# Side-chain changes in a minibinder against a putative pterin-4-alpha-carbinolamine dehydratase

The target was a putative pterin-4-alpha-carbinolamine dehydratase from an unclassified Streptomyces.

Target sequence: MPSDPLSQKEIEDRLRELPGWAFGDDRIERTYRVGTHRDAGALVAHICAVQDELNHHSELTLGYNTVRLSVNSHDAGDVVTEQDFGLAERVEALAPAHGAS

Starting binder sequence: DEELKEFEEQKKFFKDKVKSFNEASAKSDDPESVQRLLLYMLEFFHSRQEENKNFTYKIKISPDRSKSSSSGNPAKLKVEIELYPKKDQ

No experimental measurements were used, and all structures and binding effects are computational predictions.

## Step 1: Lys60→Arg

As I read the predictions, Lys60→Arg was a non-event for binding. Lys60, on the binder's first strand, had packed against the target's Glu59 and formed a salt bridge with it. Arginine kept the positive charge but only grazed that part of the target, which suggested that the bridge was dispensable. The starting design remained the running best.

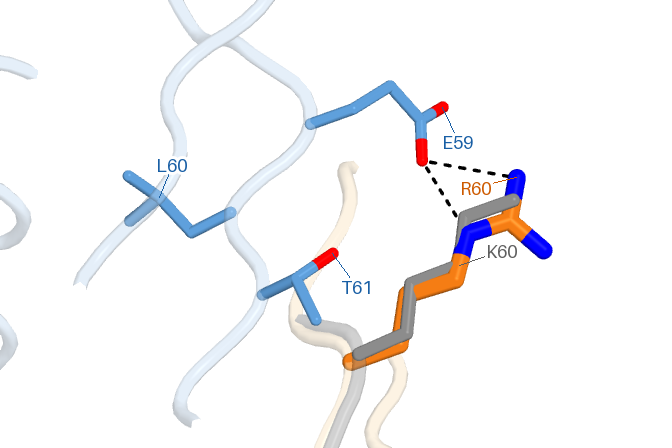
Lys60→Arg near target Glu59, Leu60 and Thr61, with the old side chain in gray, the new one in orange and target residues in blue. In every panel, a dashed line is a polar contact in that particular model; the discussion ignores those that don't recur across predictions.

## Step 2: Lys58→Gln

When Lys58→Gln was introduced into the running best, predicted binding held steady. This first-strand lysine had only brushed target Leu62 and Gly63, whereas glutamine rested against Thr61. Binder Lys60 meanwhile lost its packing against target Glu59, perhaps offsetting the new contact. The change was not kept.

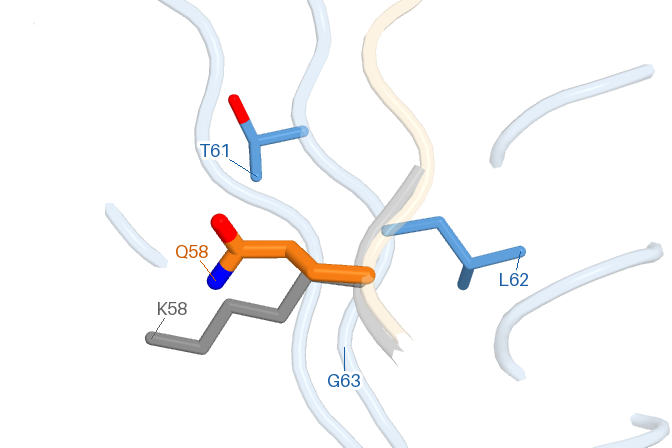
Lys58→Gln beside target Thr61, Leu62 and Gly63.

## Step 3: Leu42→Met

Leu42→Met was predicted to weaken binding. From the binder's second helix, leucine had packed against target Leu62. Methionine kept that contact and also reached Gly41, but binder Gln35 lost its hydrogen bond to target Asp52. The longer, more flexible side chain may have fitted less well, and leucine was retained.

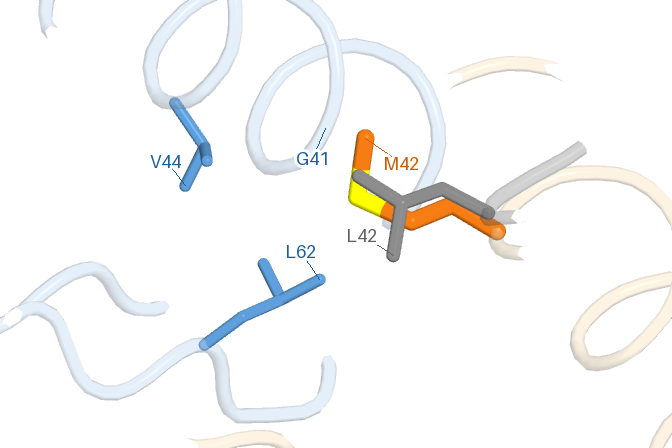
Leu42→Met with target Gly41, Val44 and Leu62.

## Step 4: Ala75→Leu

Ala75→Leu appeared neutral for predicted binding and was set aside. Both residues lay against target His57 from a binder loop, so the added hydrophobic bulk found no new partner. The bond from binder Gln35 to target Asp52 disappeared here too, making its loss a doubtful explanation for the previous result.

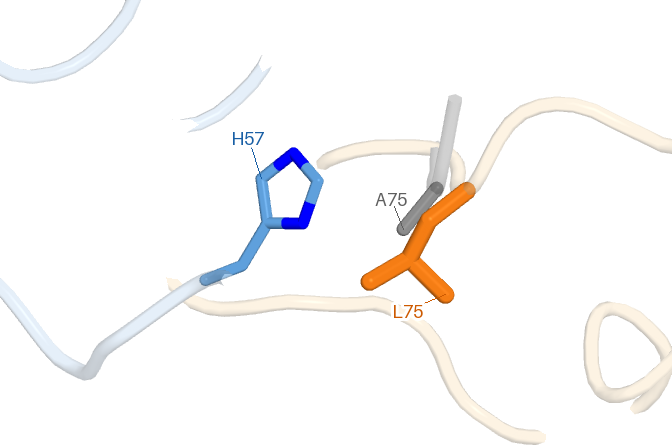
Ala75→Leu next to target His57.

## Step 5: Glu43→Asp

With Glu43→Asp in place, predicted binding declined. The glutamate on the second helix had formed a salt bridge with target Arg38, while aspartate made no lasting contact. Because aspartate has the same charge but is one methylene shorter, inadequate reach was the likely cause. Glutamate stayed.

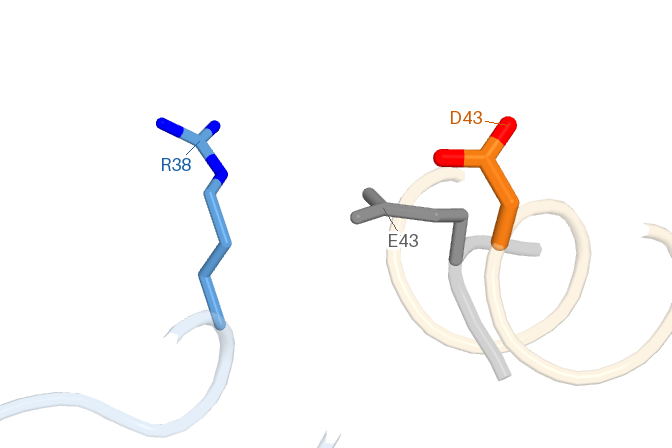
Glu43→Asp and target Arg38.

## Step 6: Arg65→Glu

In the calculations, Arg65→Glu weakened binding, and it was discarded. The loop arginine had lain against target His74, which glutamate scarcely reached. Arginine's long chain and flat guanidinium group can cover a histidine ring, although this step could not separate the loss of that surface from the reversal of charge.

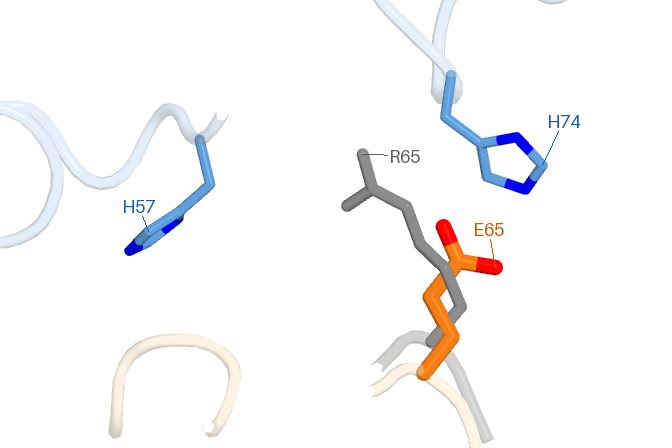
Arg65→Glu near target His57 and His74.

## Step 7: Tyr57→Glu

The predictions marked Tyr57→Glu as a large loss for binding. On the first strand, tyrosine had both packed against target His37 and hydrogen-bonded to it. Glutamate made only glancing contact with His37 and nearby residues, presumably because it lacked a ring to supply surface and hold a polar group within reach. Tyrosine was retained.

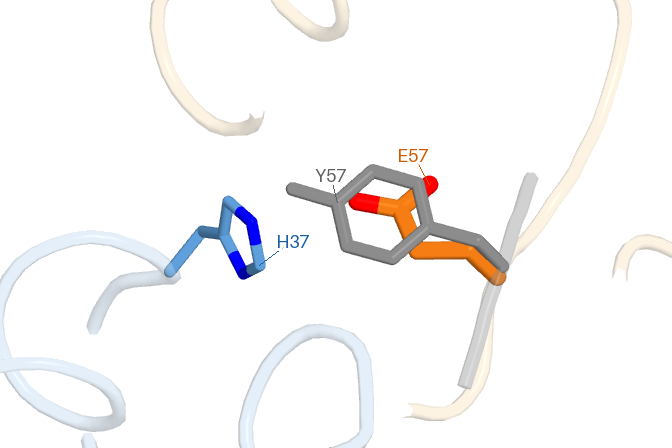
Tyr57→Glu beside target His37.

## Step 8: Pro63→Ile

When Pro63→Ile entered the running best, computed binding fell, so proline stayed. Both residues packed against target His57 from the first strand, and the contacts therefore did not explain the difference. Proline's restriction of the backbone may have mattered.

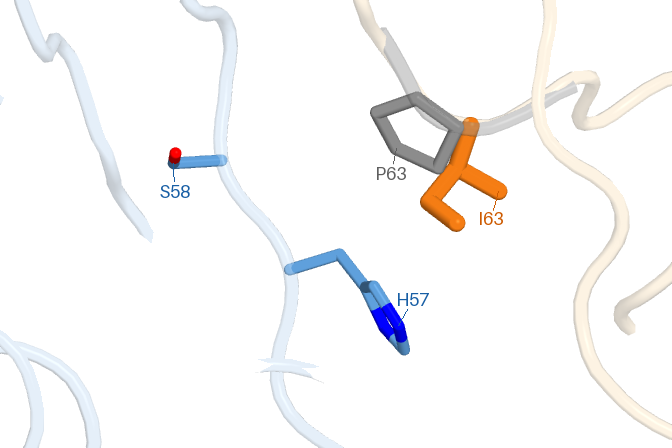
Pro63→Ile with target His57 and Ser58.

## Step 9: Leu42→Ile

Leu42→Ile was predicted to leave binding essentially unchanged and was not adopted. Isoleucine preserved the helix's contact with target Leu62. Set beside the methionine result, this suggested that the site preferred a compact, branched hydrophobic residue, with some freedom in where the branch fell.

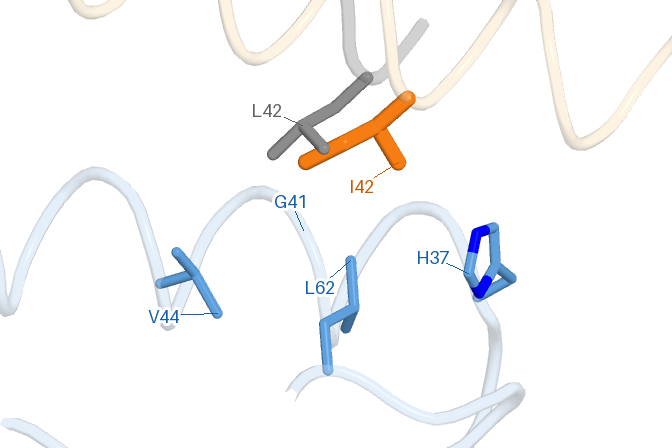
Leu42→Ile among target His37, Gly41, Val44 and Leu62.

## Step 10: Leu42→Lys

By my reading, Leu42→Lys was a severe loss for predicted binding. Where leucine had met target Leu62, the lysine variant could not be placed reliably on the target, and it was rejected. Burying a charge against a nonpolar surface is costly, which could explain why lysine fared so much worse than isoleucine or methionine.

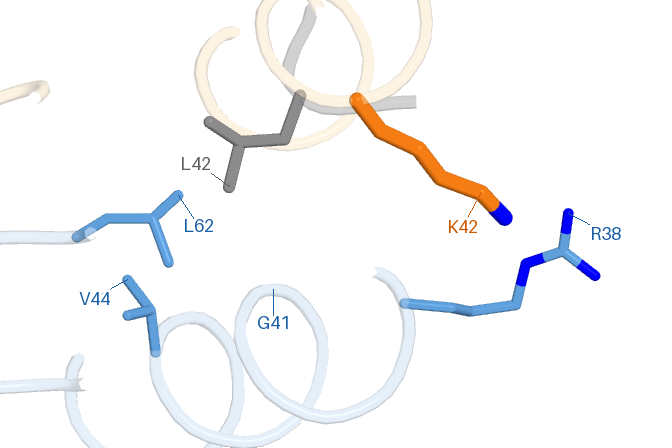
Leu42→Lys with target Arg38, Gly41, Val44 and Leu62.

## Step 11: Gln49→Gly

On introduction of Gln49→Gly, modelled binding declined. Glutamine had only skimmed target Tyr64, and glycine made no stable contact. Farther along the same helix, binder Leu38 gained packing against target Cys48 and binder Gln35 lost its bond to target Asp52. Glycine's tendency to destabilize helices may have counted for more than the faint contact it removed. The change was dropped.

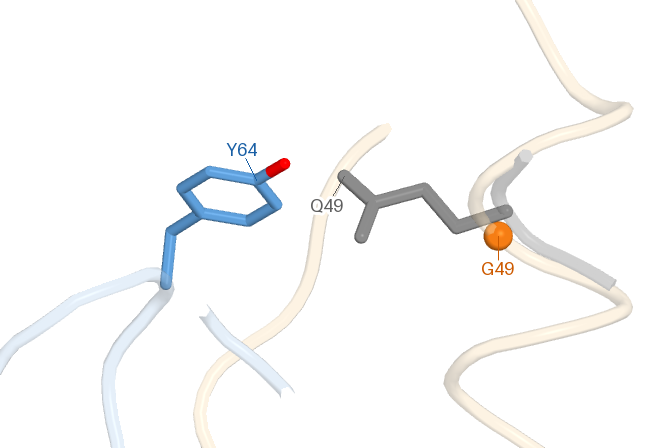
Gln49→Gly near target Tyr64.

## Step 12: Ile59→Gln

Ile59→Gln was predicted to weaken binding greatly. This first-strand isoleucine had engaged target Leu62 through both a backbone-to-backbone hydrogen bond and side-chain packing. With glutamine, no dependable bound arrangement emerged. A polar amide probably could not replace the hydrophobic cover beside the paired strands, and the running best stood.

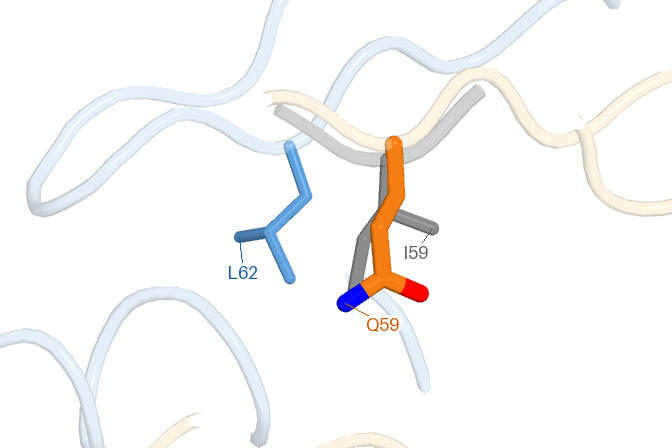
Ile59→Gln and target Leu62.

## Step 13: Ala75→Gln

As I read the predictions, Ala75→Gln was a gain for binding, and the variant became the running best. The loop residue still packed against target His57, but the second helix's contacts shifted. Binder Gln35 exchanged its bond to target Asp52 for one to the backbone of Ala45, against which it also packed. Binder Leu38 gained contact with target Cys48, while binder Leu42 lost its packing against target Leu62.

Since leucine had made no difference at position 75, size alone seemed insufficient. A polar amide may have suited the histidine's surroundings better, or the benefit may have come through the helix.

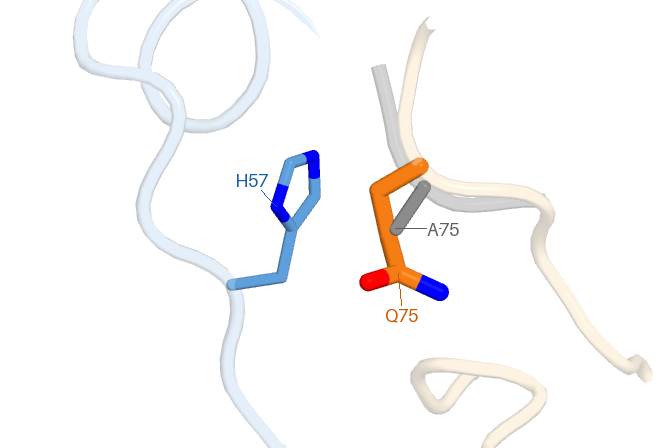
Ala75→Gln beside target His57.

## Step 14: Lys86→Ala

When Lys86→Ala was added to the running best, now carrying Gln75, predicted binding held level. Neither residue made persistent contact with the target from this loop near the binder's C-terminus. A contact appeared between binder Pro31 and target Asp52 without evident benefit, and the change was not kept.

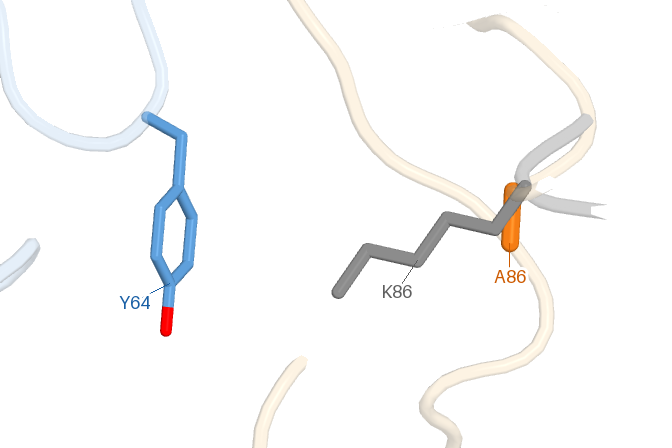
Lys86→Ala shown with target Tyr64.

## Step 15: Ile59→Leu

Ile59→Leu was predicted to strengthen binding and was carried forward alongside Gln75. Leucine preserved both the backbone hydrogen bond and the packing with target Leu62. Elsewhere, binder Gln35 and Ile61 ceased packing against target Ala45 and Cys48, respectively, so the contacts did not account for the gain. Given the glutamine result, I inferred that the site needed a hydrophobic residue and that leucine's shape fitted it more comfortably.

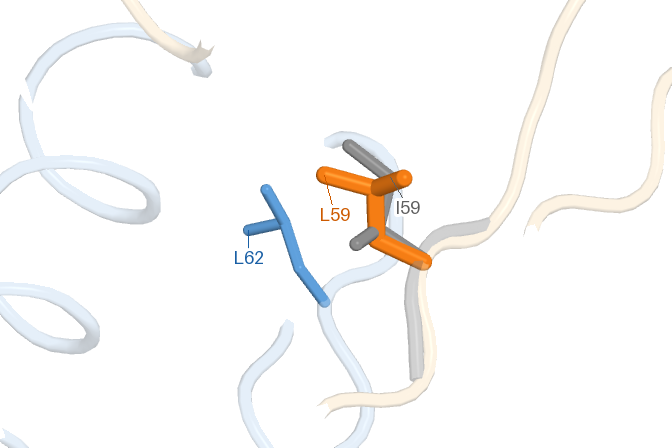
Ile59→Leu next to target Leu62.

## Step 16: Leu77→Tyr

Leu77→Tyr amounted to a loss for predicted binding. On the binder's second strand, leucine had hardly reached target His57, whereas tyrosine packed against Cys48 and His57 and hydrogen-bonded to Asp52. However, binder Gln35 lost its bond to the backbone of target Ala45, and binder Leu42 lost contact with target Gly41. The bulky ring may have made its contacts at the expense of the helix's seating. Leucine was retained.

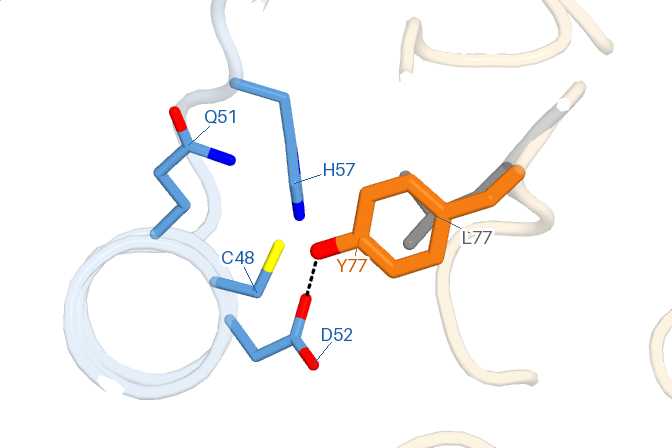
Leu77→Tyr among target Cys48, Gln51, Asp52 and His57.

## Step 17: Arg65→Tyr

With Arg65→Tyr introduced, computed binding stayed about the same, and arginine remained. Tyrosine lay against target His74 as arginine had. Together with the glutamate result, this implied that a broad, flat group sufficed in this loop and that positive charge was not required. Binder Leu42 again lost contact with target Gly41, here without apparent cost.

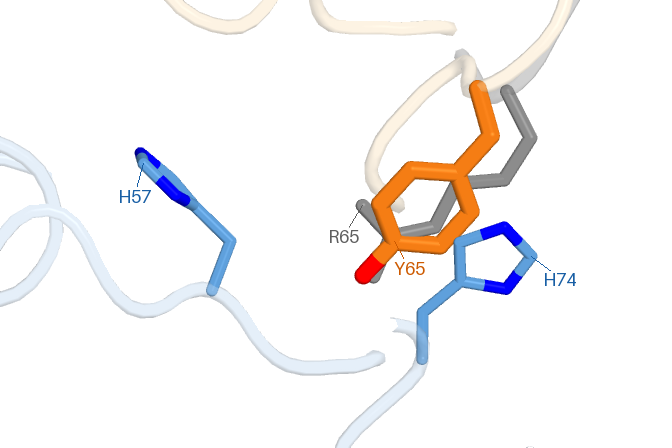
Arg65→Tyr near target His57 and His74.

## Step 18: His46→Gln

The calculations indicated that His46→Gln left binding much as it was. In the running best, this second-helix histidine packed against target His37 and Arg38 and hydrogen-bonded to Arg38. Glutamine reproduced all of these interactions, consistent with an amide standing in for a polar ring of similar reach. Histidine was kept.

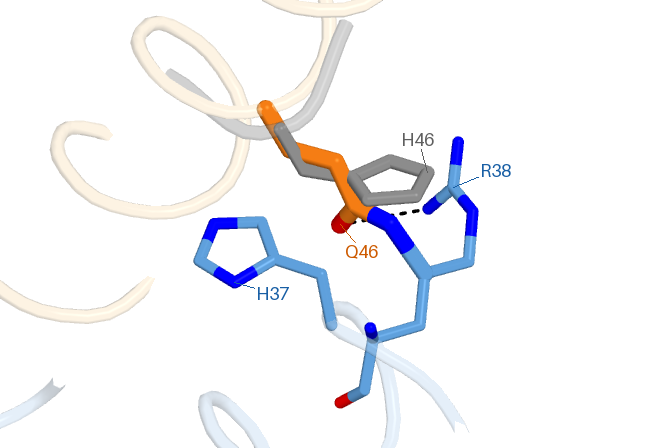
His46→Gln beside target His37 and Arg38.

## Step 19: Lys58→Glu

To my eye, Lys58→Glu was a non-event for predicted binding, and it was not adopted. Like glutamine earlier, glutamate replaced faint contacts with target Leu62 and Gly63 by packing against Thr61. Binder Gln49 also gained contact with target His37. Positive, neutral and negative residues had thus performed alike at this strand position.

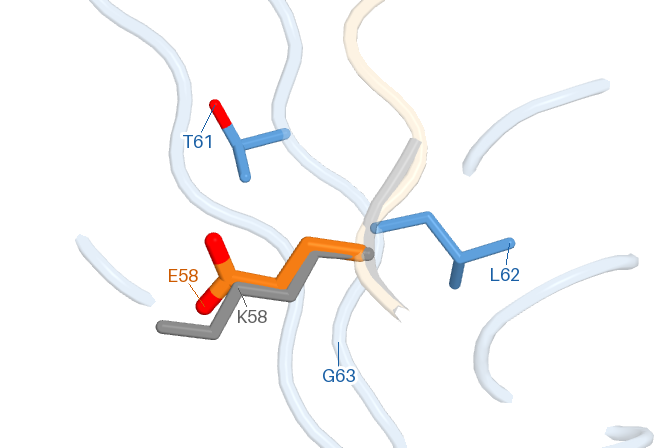
Lys58→Glu with target Thr61, Leu62 and Gly63.

## The design carrying Ala75→Gln and Ile59→Leu

The best design overall combined Ala75→Gln and Ile59→Leu. It was predicted to bind far better than the starting design, and its interface was modelled with confidence.

Final binder sequence: DEELKEFEEQKKFFKDKVKSFNEASAKSDDPESVQRLLLYMLEFFHSRQEENKNFTYKLKISPDRSKSSSSGNPQKLKVEIELYPKKDQ

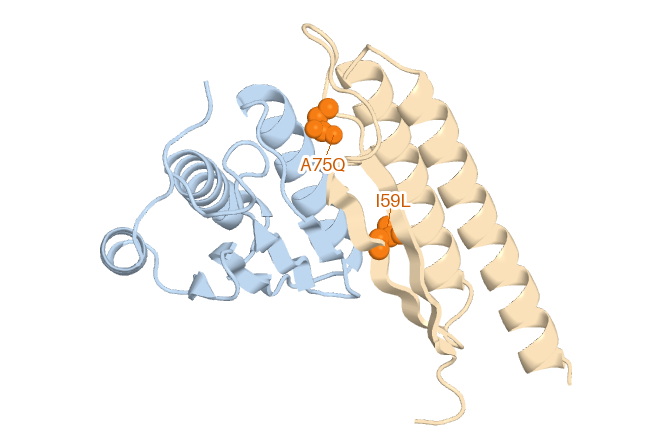
The whole final complex, with the target in pale blue, the binder in pale orange and the side chains from Ala75→Gln and Ile59→Leu as orange spheres.

## What the target wanted from a binder

The predictions favored a binder strand paired with the target's own, with binder Leu59 and Ile61 making backbone hydrogen bonds to target Leu62 and Leu60, respectively. Position 59 called for a hydrophobic side chain, leucine being the best tried. Nearby, binder Tyr57 supplied both a ring and a hydrogen bond for target His37.

Along the second helix, they favored a branched hydrophobic residue at 42, glutamate at 43 to reach target Arg38, and histidine or glutamine at 46. Binder Gln35, Leu38 and Leu39 covered the patch around target Ala45 and Cys48, while binder Gln49 met target Tyr64. Against target His57, proline at 63 and glutamine at 75 were preferred, and either arginine or tyrosine at 65 served against target His74. Binder positions 58, 60 and 86 tolerated the changes tried.

The predictions weighed most heavily against lysine at 42, glutamate at 57 and glutamine at 59, each a charged or polar replacement for a hydrophobic or aromatic residue. They also disfavored methionine at 42, aspartate at 43, glycine at 49, isoleucine at 63, glutamate at 65 and tyrosine at 77. Added contacts alone were a poor guide, since both predicted gains came from side chains that kept the same target partner.